# Side-chain swaps in a minibinder against a Neisseriaceae periplasmic protein

The target is a periplasmic protein from Neisseriaceae, or possibly one domain of it. Its site combines the face of a helix, a strand and the loop leading into that strand, offering both hydrophobic side chains and backbone groups available for hydrogen bonding.

Target sequence: MNKLIRNSLMLSLGLLVAISAGAKDLKIAANNTAYAPEDVQKLASTAVKMGVKEPLSMNLAAGNLTVSGSSNTSCVIKVGTAKAPQIAGISCK

Starting binder, a helical protein of 77 residues: SIIDILRRAKEIIEEYRKTGDEELISDLIDELLAALDDEDEENKEILKEILQAMSNVSPDDEKAFKKFIKLLEKYIN

In silico complex, binder last:
Amino acid sequence: MNKLIRNSLMLSLGLLVAISAGAKDLKIAANNTAYAPEDVQKLASTAVKMGVKEPLSMNLAAGNLTVSGSSNTSCVIKVGTAKAPQIAGISCK
Amino acid sequence: SIIDILRRAKEIIEEYRKTGDEELISDLIDELLAALDDEDEENKEILKEILQAMSNVSPDDEKAFKKFIKLLEKYIN
Repeated sequence: MNKLIRNSLMLSLGLLVAISAGAKDLKIAANNTAYAPEDVQKLASTAVKMGVKEPLSMNLAAGNLTVSGSSNTSCVIKVGTAKAPQIAGISCK
Repeated sequence: SIIDILRRAKEIIEEYRKTGDEELISDLIDELLAALDDEDEENKEILKEILQAMSNVSPDDEKAFKKFIKLLEKYIN
């Protein structure tokens, strides 16, 4: 795979991004996590179920994910330190 | 029904108390989050209260277990 050939591969990746960005996804204004997009949406949806409103701000530190938004509700989700999040607790204020 | 959900939660918490199996807590959290979509607003508030109280439950903290069980029994009875 040479530099000249890789230009056609970049076009293919662009197509995938356009399809995945459907209107059903929650609006996330800030996200410092390295989680996969589907995990990010699941965590965002969890916070929305608990009363957080879009657009969301997601800040991961030491296995605790803080999710806040346009409402006065903010949640901390215990997600652990693994590559994939596992919800072990939720605390909202 | 919400009462059946809370009775199941009590069974799972008692097993967590005996075993220390953290997957029991994670699985229960997922079940309660899924139940939120199917409940009316009053029952949603009960489930949210339970979900948040679970954050304090630990196998080594007998007082926290008793407090959580008392919370479940308040809504079951």

Binder helix 2 lies against target residues T46, K49, Q86, I87, A88 and I90, while helix 3 meets target M50, K78 and C92. All structures and binding effects here are computed, not measured. Each design is made from, and compared with, the best so far, called the parent sequence.

## I25->A, K48->H and L51->P

The predicted effect of I25->A, K48->H and L51->P is strongly negative. In the parent, binder K48 rests on target M50, while I25 and L51 only graze the site. The variant cannot be placed reliably. Proline may disrupt helix 3, though its effect is not isolated.

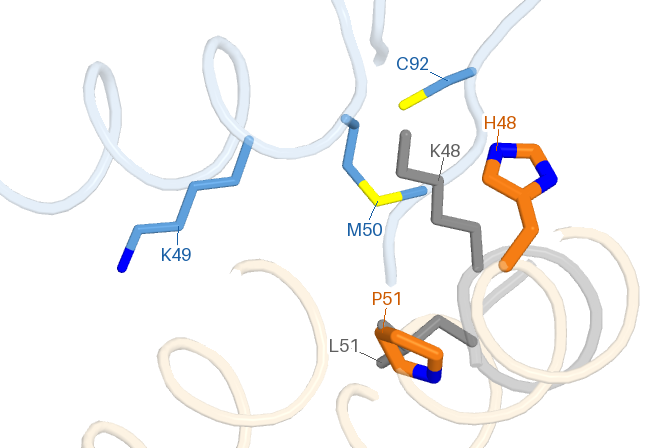
K48->H and L51->P near target K49, M50 and C92, with old side chains gray, new ones orange and target residues blue. Only one of the repeated predictions is pictured each time, with dashes for its possible hydrogen bonds; the text counts only contacts that most of the models share.

## S26->H and Q52->N

With S26->H and Q52->N, predicted binding is essentially unchanged, and the parent sequence stays. Binder H26 keeps the hydrogen bond to target Q86, trading one to the I87 backbone for packing against A88. The shorter amide of binder N52 contacts target S91 instead of M50 but still bonds to the C92 backbone.

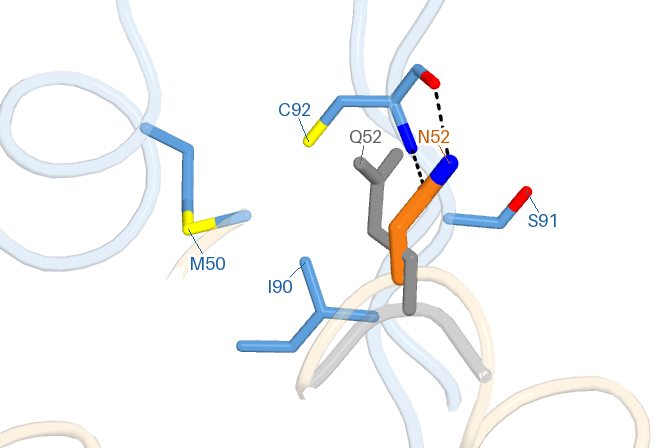
Q52->N beside target M50, I90, S91 and C92.

## D30->Y and K48->R

The calculation favors D30->Y with K48->R, and both enter the parent sequence. Binder D30 hardly reaches the target, whereas tyrosine lies against target I87 and hydrogen-bonds to its backbone. Arginine preserves the packing on target M50 and adds a bond to the K49 backbone. Each larger side chain pairs a packing surface with a polar tip, so either could explain the gain.

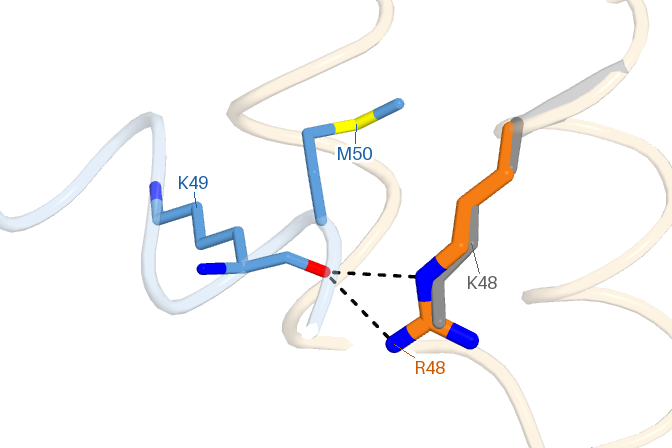
K48->R beside target K49 and M50.

## E11->A, S26->N and Q52->N

Together, E11->A, S26->N and Q52->N are computed to be unfavorable. Binder N26 loses serine's hydrogen bonds to target Q86 and I87, and N52 retains only its bond to target C92. Target I90 gains contact with binder L51 but loses L33 and S55. Since position 11 lies outside the interface and N52 was tolerated earlier, the looser hold on the loop is a likely cause.

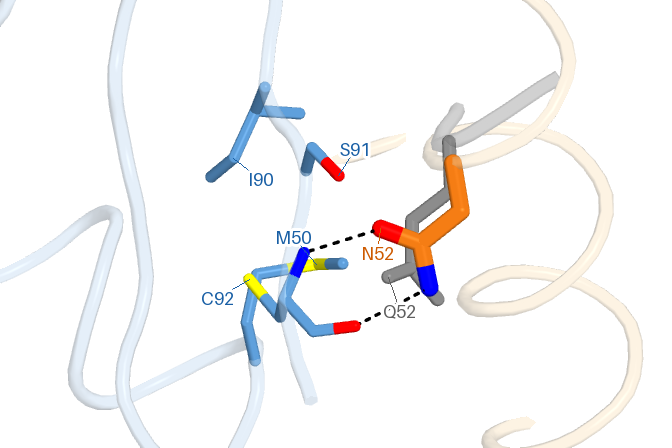
Q52->N with target M50, I90, S91 and C92.

## R8->D, Y30->L and E73->D

By the model, the design carrying R8->D, Y30->L and E73->D is less likely to bind. Leucine, shorter and without a hydroxyl, gives up both of tyrosine's interactions with target I87. A new salt bridge from binder D8 to target K3 apparently fails to compensate, and position 73 stays clear of the target.

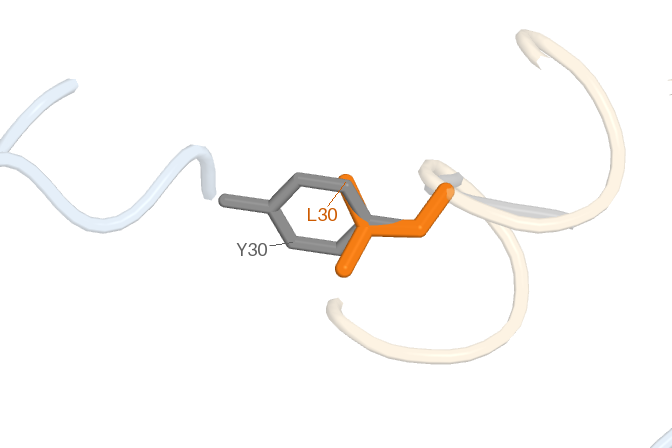
Y30->L, with the old binder laid onto the new pose and no target residue near enough to draw.

## A34->E, L51->Y and S55->D

A34->E, L51->Y and S55->D are strongly disfavored by the calculation. In the parent, binder L51 sits against target M50, S55 bonds to the target I90 backbone, and A34 has no lasting partner. No dependable complex emerges for the variant, so crowding by tyrosine or a poorly placed charge can only be suspected.

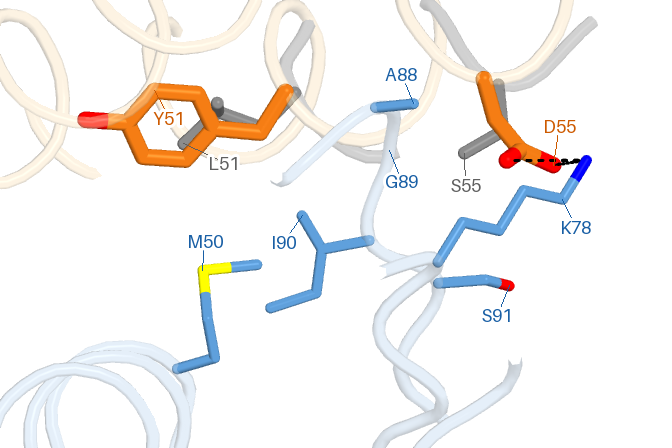
S55->D and L51->Y among target M50, K78, A88, G89, I90 and S91.

## S26->I, I29->M and L51->S

For S26->I, I29->M and L51->S, the predicted effect is sharply negative. Binder I26 still touches target Q86 but cannot make serine's side-chain hydrogen bonds. M29 shifts from target A88 toward G89 and I90, and the small, polar S51 leaves target M50. Binder Y30 gains target K42, while L33 loses target I90. Lost polar anchoring and hydrophobic cover probably both matter.

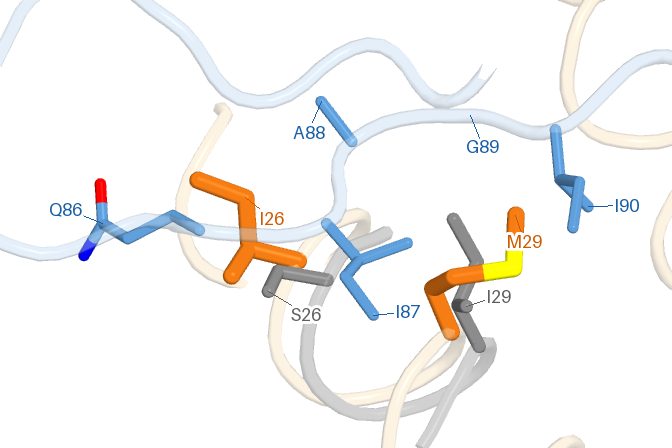
I29->M and S26->I along target Q86 to I90.

## Y30->H, L36->R and S55->V

The combination of Y30->H, L36->R and S55->V is computed to be highly unfavorable. It replaces two residues that bond to the target backbone, at I87 and I90, and puts a positive charge where leucine brushes target K49. Repulsion is plausible, but the variant's placement is too uncertain to tell.

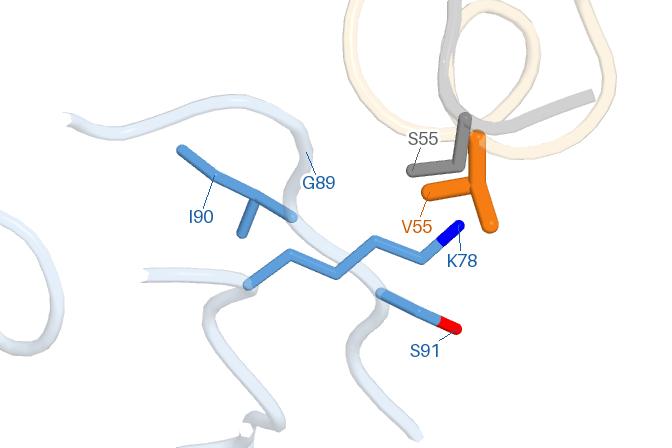
S55->V near target K78, G89, I90 and S91, with the variant laid onto the earlier design's pose.

## E23->L, A34->Q and L51->S

E23->L, A34->Q and L51->S make binding far less likely, by the model. Binder L23 loses glutamate's hydrogen bond to target Q86, Q34 merely skims target K49, and S51 again abandons target M50. Despite some new packing, the bonds from binder S26 to target Q86 and from Y30 to target I87 also vanish. Both designs with S51 fare badly, which suggests that leucine matters here.

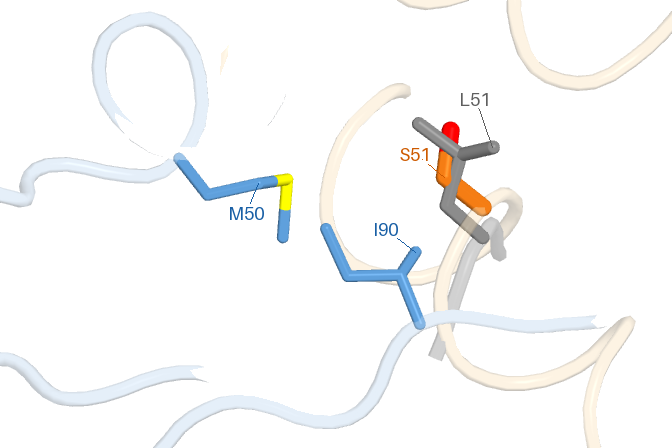
L51->S beside target M50 and I90.

## L36->Y, R48->W and Q52->N

The calculation heavily disfavors L36->Y, R48->W and Q52->N. The parent residues cluster around target K49 and M50, with binder R48 bonded to the K49 backbone. Two bulky rings may fit poorly against this helix, although there is no trustworthy pose to show it.

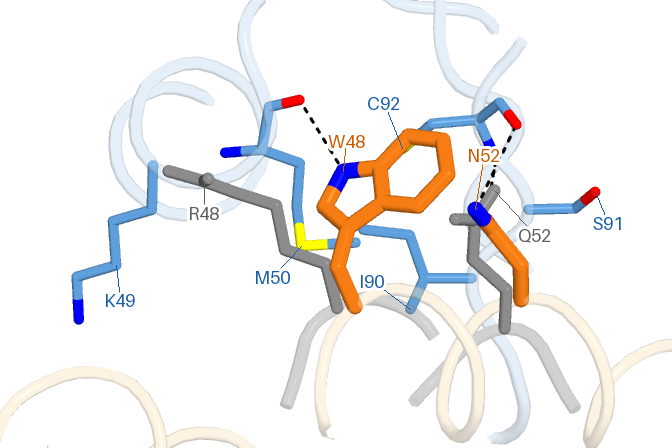
Q52->N and R48->W with target K49, M50, I90, S91 and C92.

## E23->D, I29->N and S55->F

The predicted effect of E23->D, I29->N and S55->F is about neutral, and none is kept. Binder D23 maintains the bond to target Q86, and N29 exchanges packing on target A88 for a bond to its backbone. F55 loses serine's bond to target I90 but spreads over V76, K78 and G89 to S91. Other packing rearranges, with losses at binder Q52, so the broader contact may be offset elsewhere.

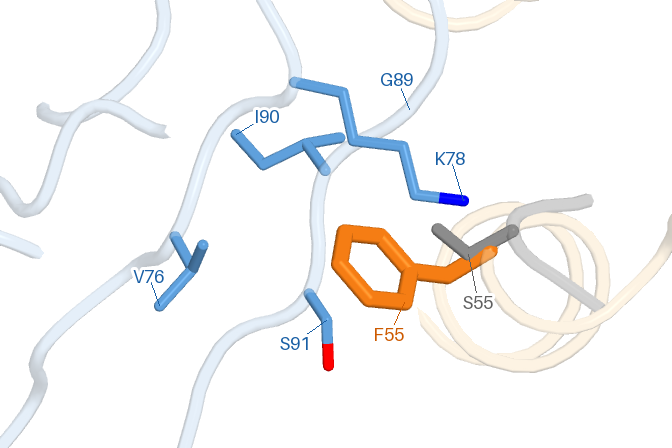
S55->F with target V76, K78, G89, I90 and S91.

## I13->M, Q52->N and A64->K

I13->M, Q52->N and A64->K are computed to be favorable, and this design becomes the parent sequence. Binder positions 13 and 64 have no steady target contact before or after. N52 keeps its packing and backbone bond at target C92 but leaves M50, and binder S55 loses its bond to target I90. The contacts do not explain the improvement.

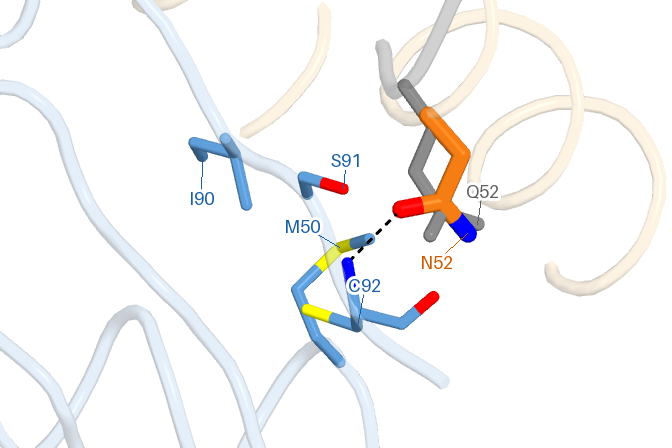
Q52->N near target M50, I90, S91 and C92.

## K44->Q, M54->Q and K63->E

K44->Q, M54->Q and K63->E have a negative predicted effect. None of the original residues steadily engages the target, and afterward only Q54 grazes target A88 and G89. The cause is unclear from the interface, and may lie in the binder's charge or internal packing.

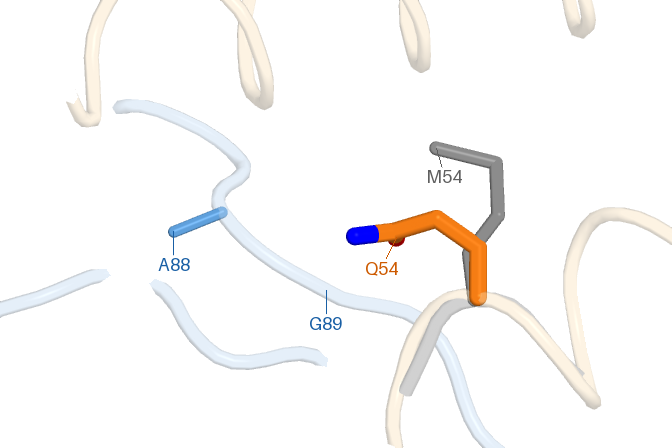
M54->Q beside target A88 and G89.

## A34->D, L36->M and S55->A

With A34->D, L36->M and S55->A, the design is more likely to bind, by the model, and all three swaps are carried forward. Binder M36 lies against target K49 as leucine does in the parent, D34 now lightly touches that lysine, and the backbone of binder L33 gains a hydrogen bond to it. A55, like the serine it replaces, only brushes the strand. A better setting for the lysine's positive charge is a reasonable explanation, though no swap is isolated.

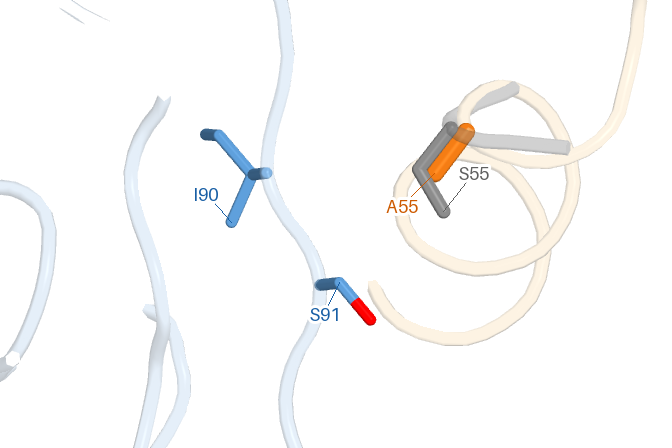
S55->A beside target I90 and S91.

## I29->M, D34->W and R48->V

I29->M, D34->W and R48->V are computed to be very unfavorable. In the parent, binder I29 covers target I87 to I90, D34 lies near target K49, and R48 holds target K49 and M50. The swaps thus alter contacts with both strand and helix, but the variant has no reliable binding geometry from which to assign a cause.

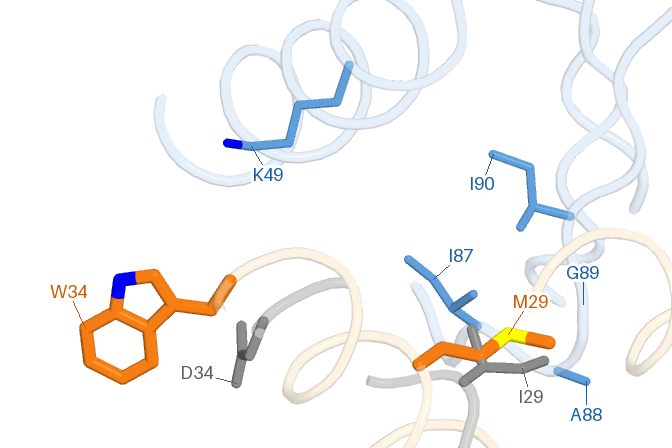
I29->M and D34->W with target K49 and I87 to I90.

## E23->Y and L33->M

The pair E23->Y and L33->M is disfavored by the calculation. Binder Y23 packs against target Q86, which glutamate only grazes, and M33 adds target K49 and M50 to leucine's packing partners, T46 and I90. Meanwhile, target I90 gains binder L51 but loses I29. That loss may contribute, and the added contacts bring no predicted benefit overall.

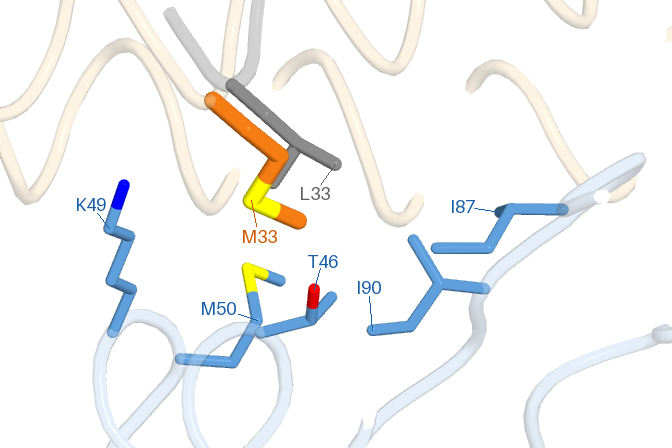
L33->M among target T46, K49, M50, I87 and I90.

## The final design and what the target favors

The best design carries I13->M, D30->Y, A34->D, L36->M, K48->R, Q52->N, S55->A and A64->K. By the model, it is far more likely to bind than the start, and its interface is predicted with confidence.

Final sequence: SIIDILRRAKEIMEEYRKTGDEELISDLIYELLDAMDDEDEENKEILREILNAMANVSPDDEKKFKKFIKLLEKYIN

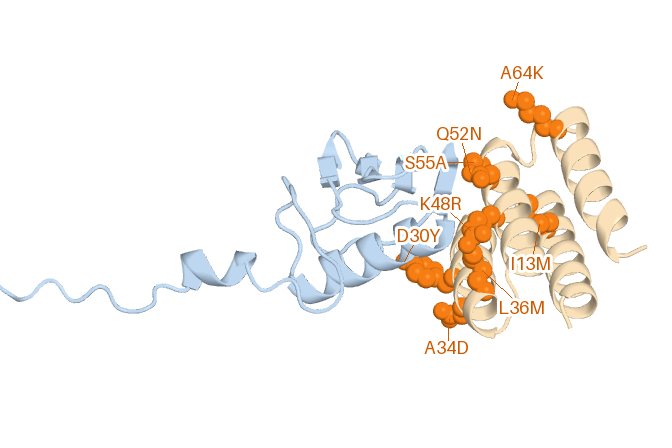
The final complex, with the target pale blue, the binder pale orange and side chains that differ from the start as orange spheres.

The predictions favor a hydrophobic center bordered by hydrogen bonds to the target backbone, although every preference is inferred from grouped swaps. At the center, aliphatic binder residues I29, L33 and L51 cover target I87 to I90, T46 and M50. Around them, the small hydroxyl-bearing S26 and aromatic Y30 hold the target loop at Q86 and I87, the long donor R48 reaches the target K49 backbone, and an amide at binder position 52 bonds to target C92. Target K49 is best served by a flexible hydrophobic neighbor, binder M36, and by nearby acids, with binder D37 forming the salt bridge.

The predictions disfavor designs that replace binder L51, Y30 or R48, strip the hydrogen bonds from position 26, or put methionine at 29 or 33. Arginine or tyrosine at 36 and aspartate or valine at 55 also appear only in strongly disfavored designs, whereas position 55 accommodates serine, alanine and even phenylalanine. Overall, the calculation favors preserving the central packing and its polar anchors over simply enlarging the contact surface.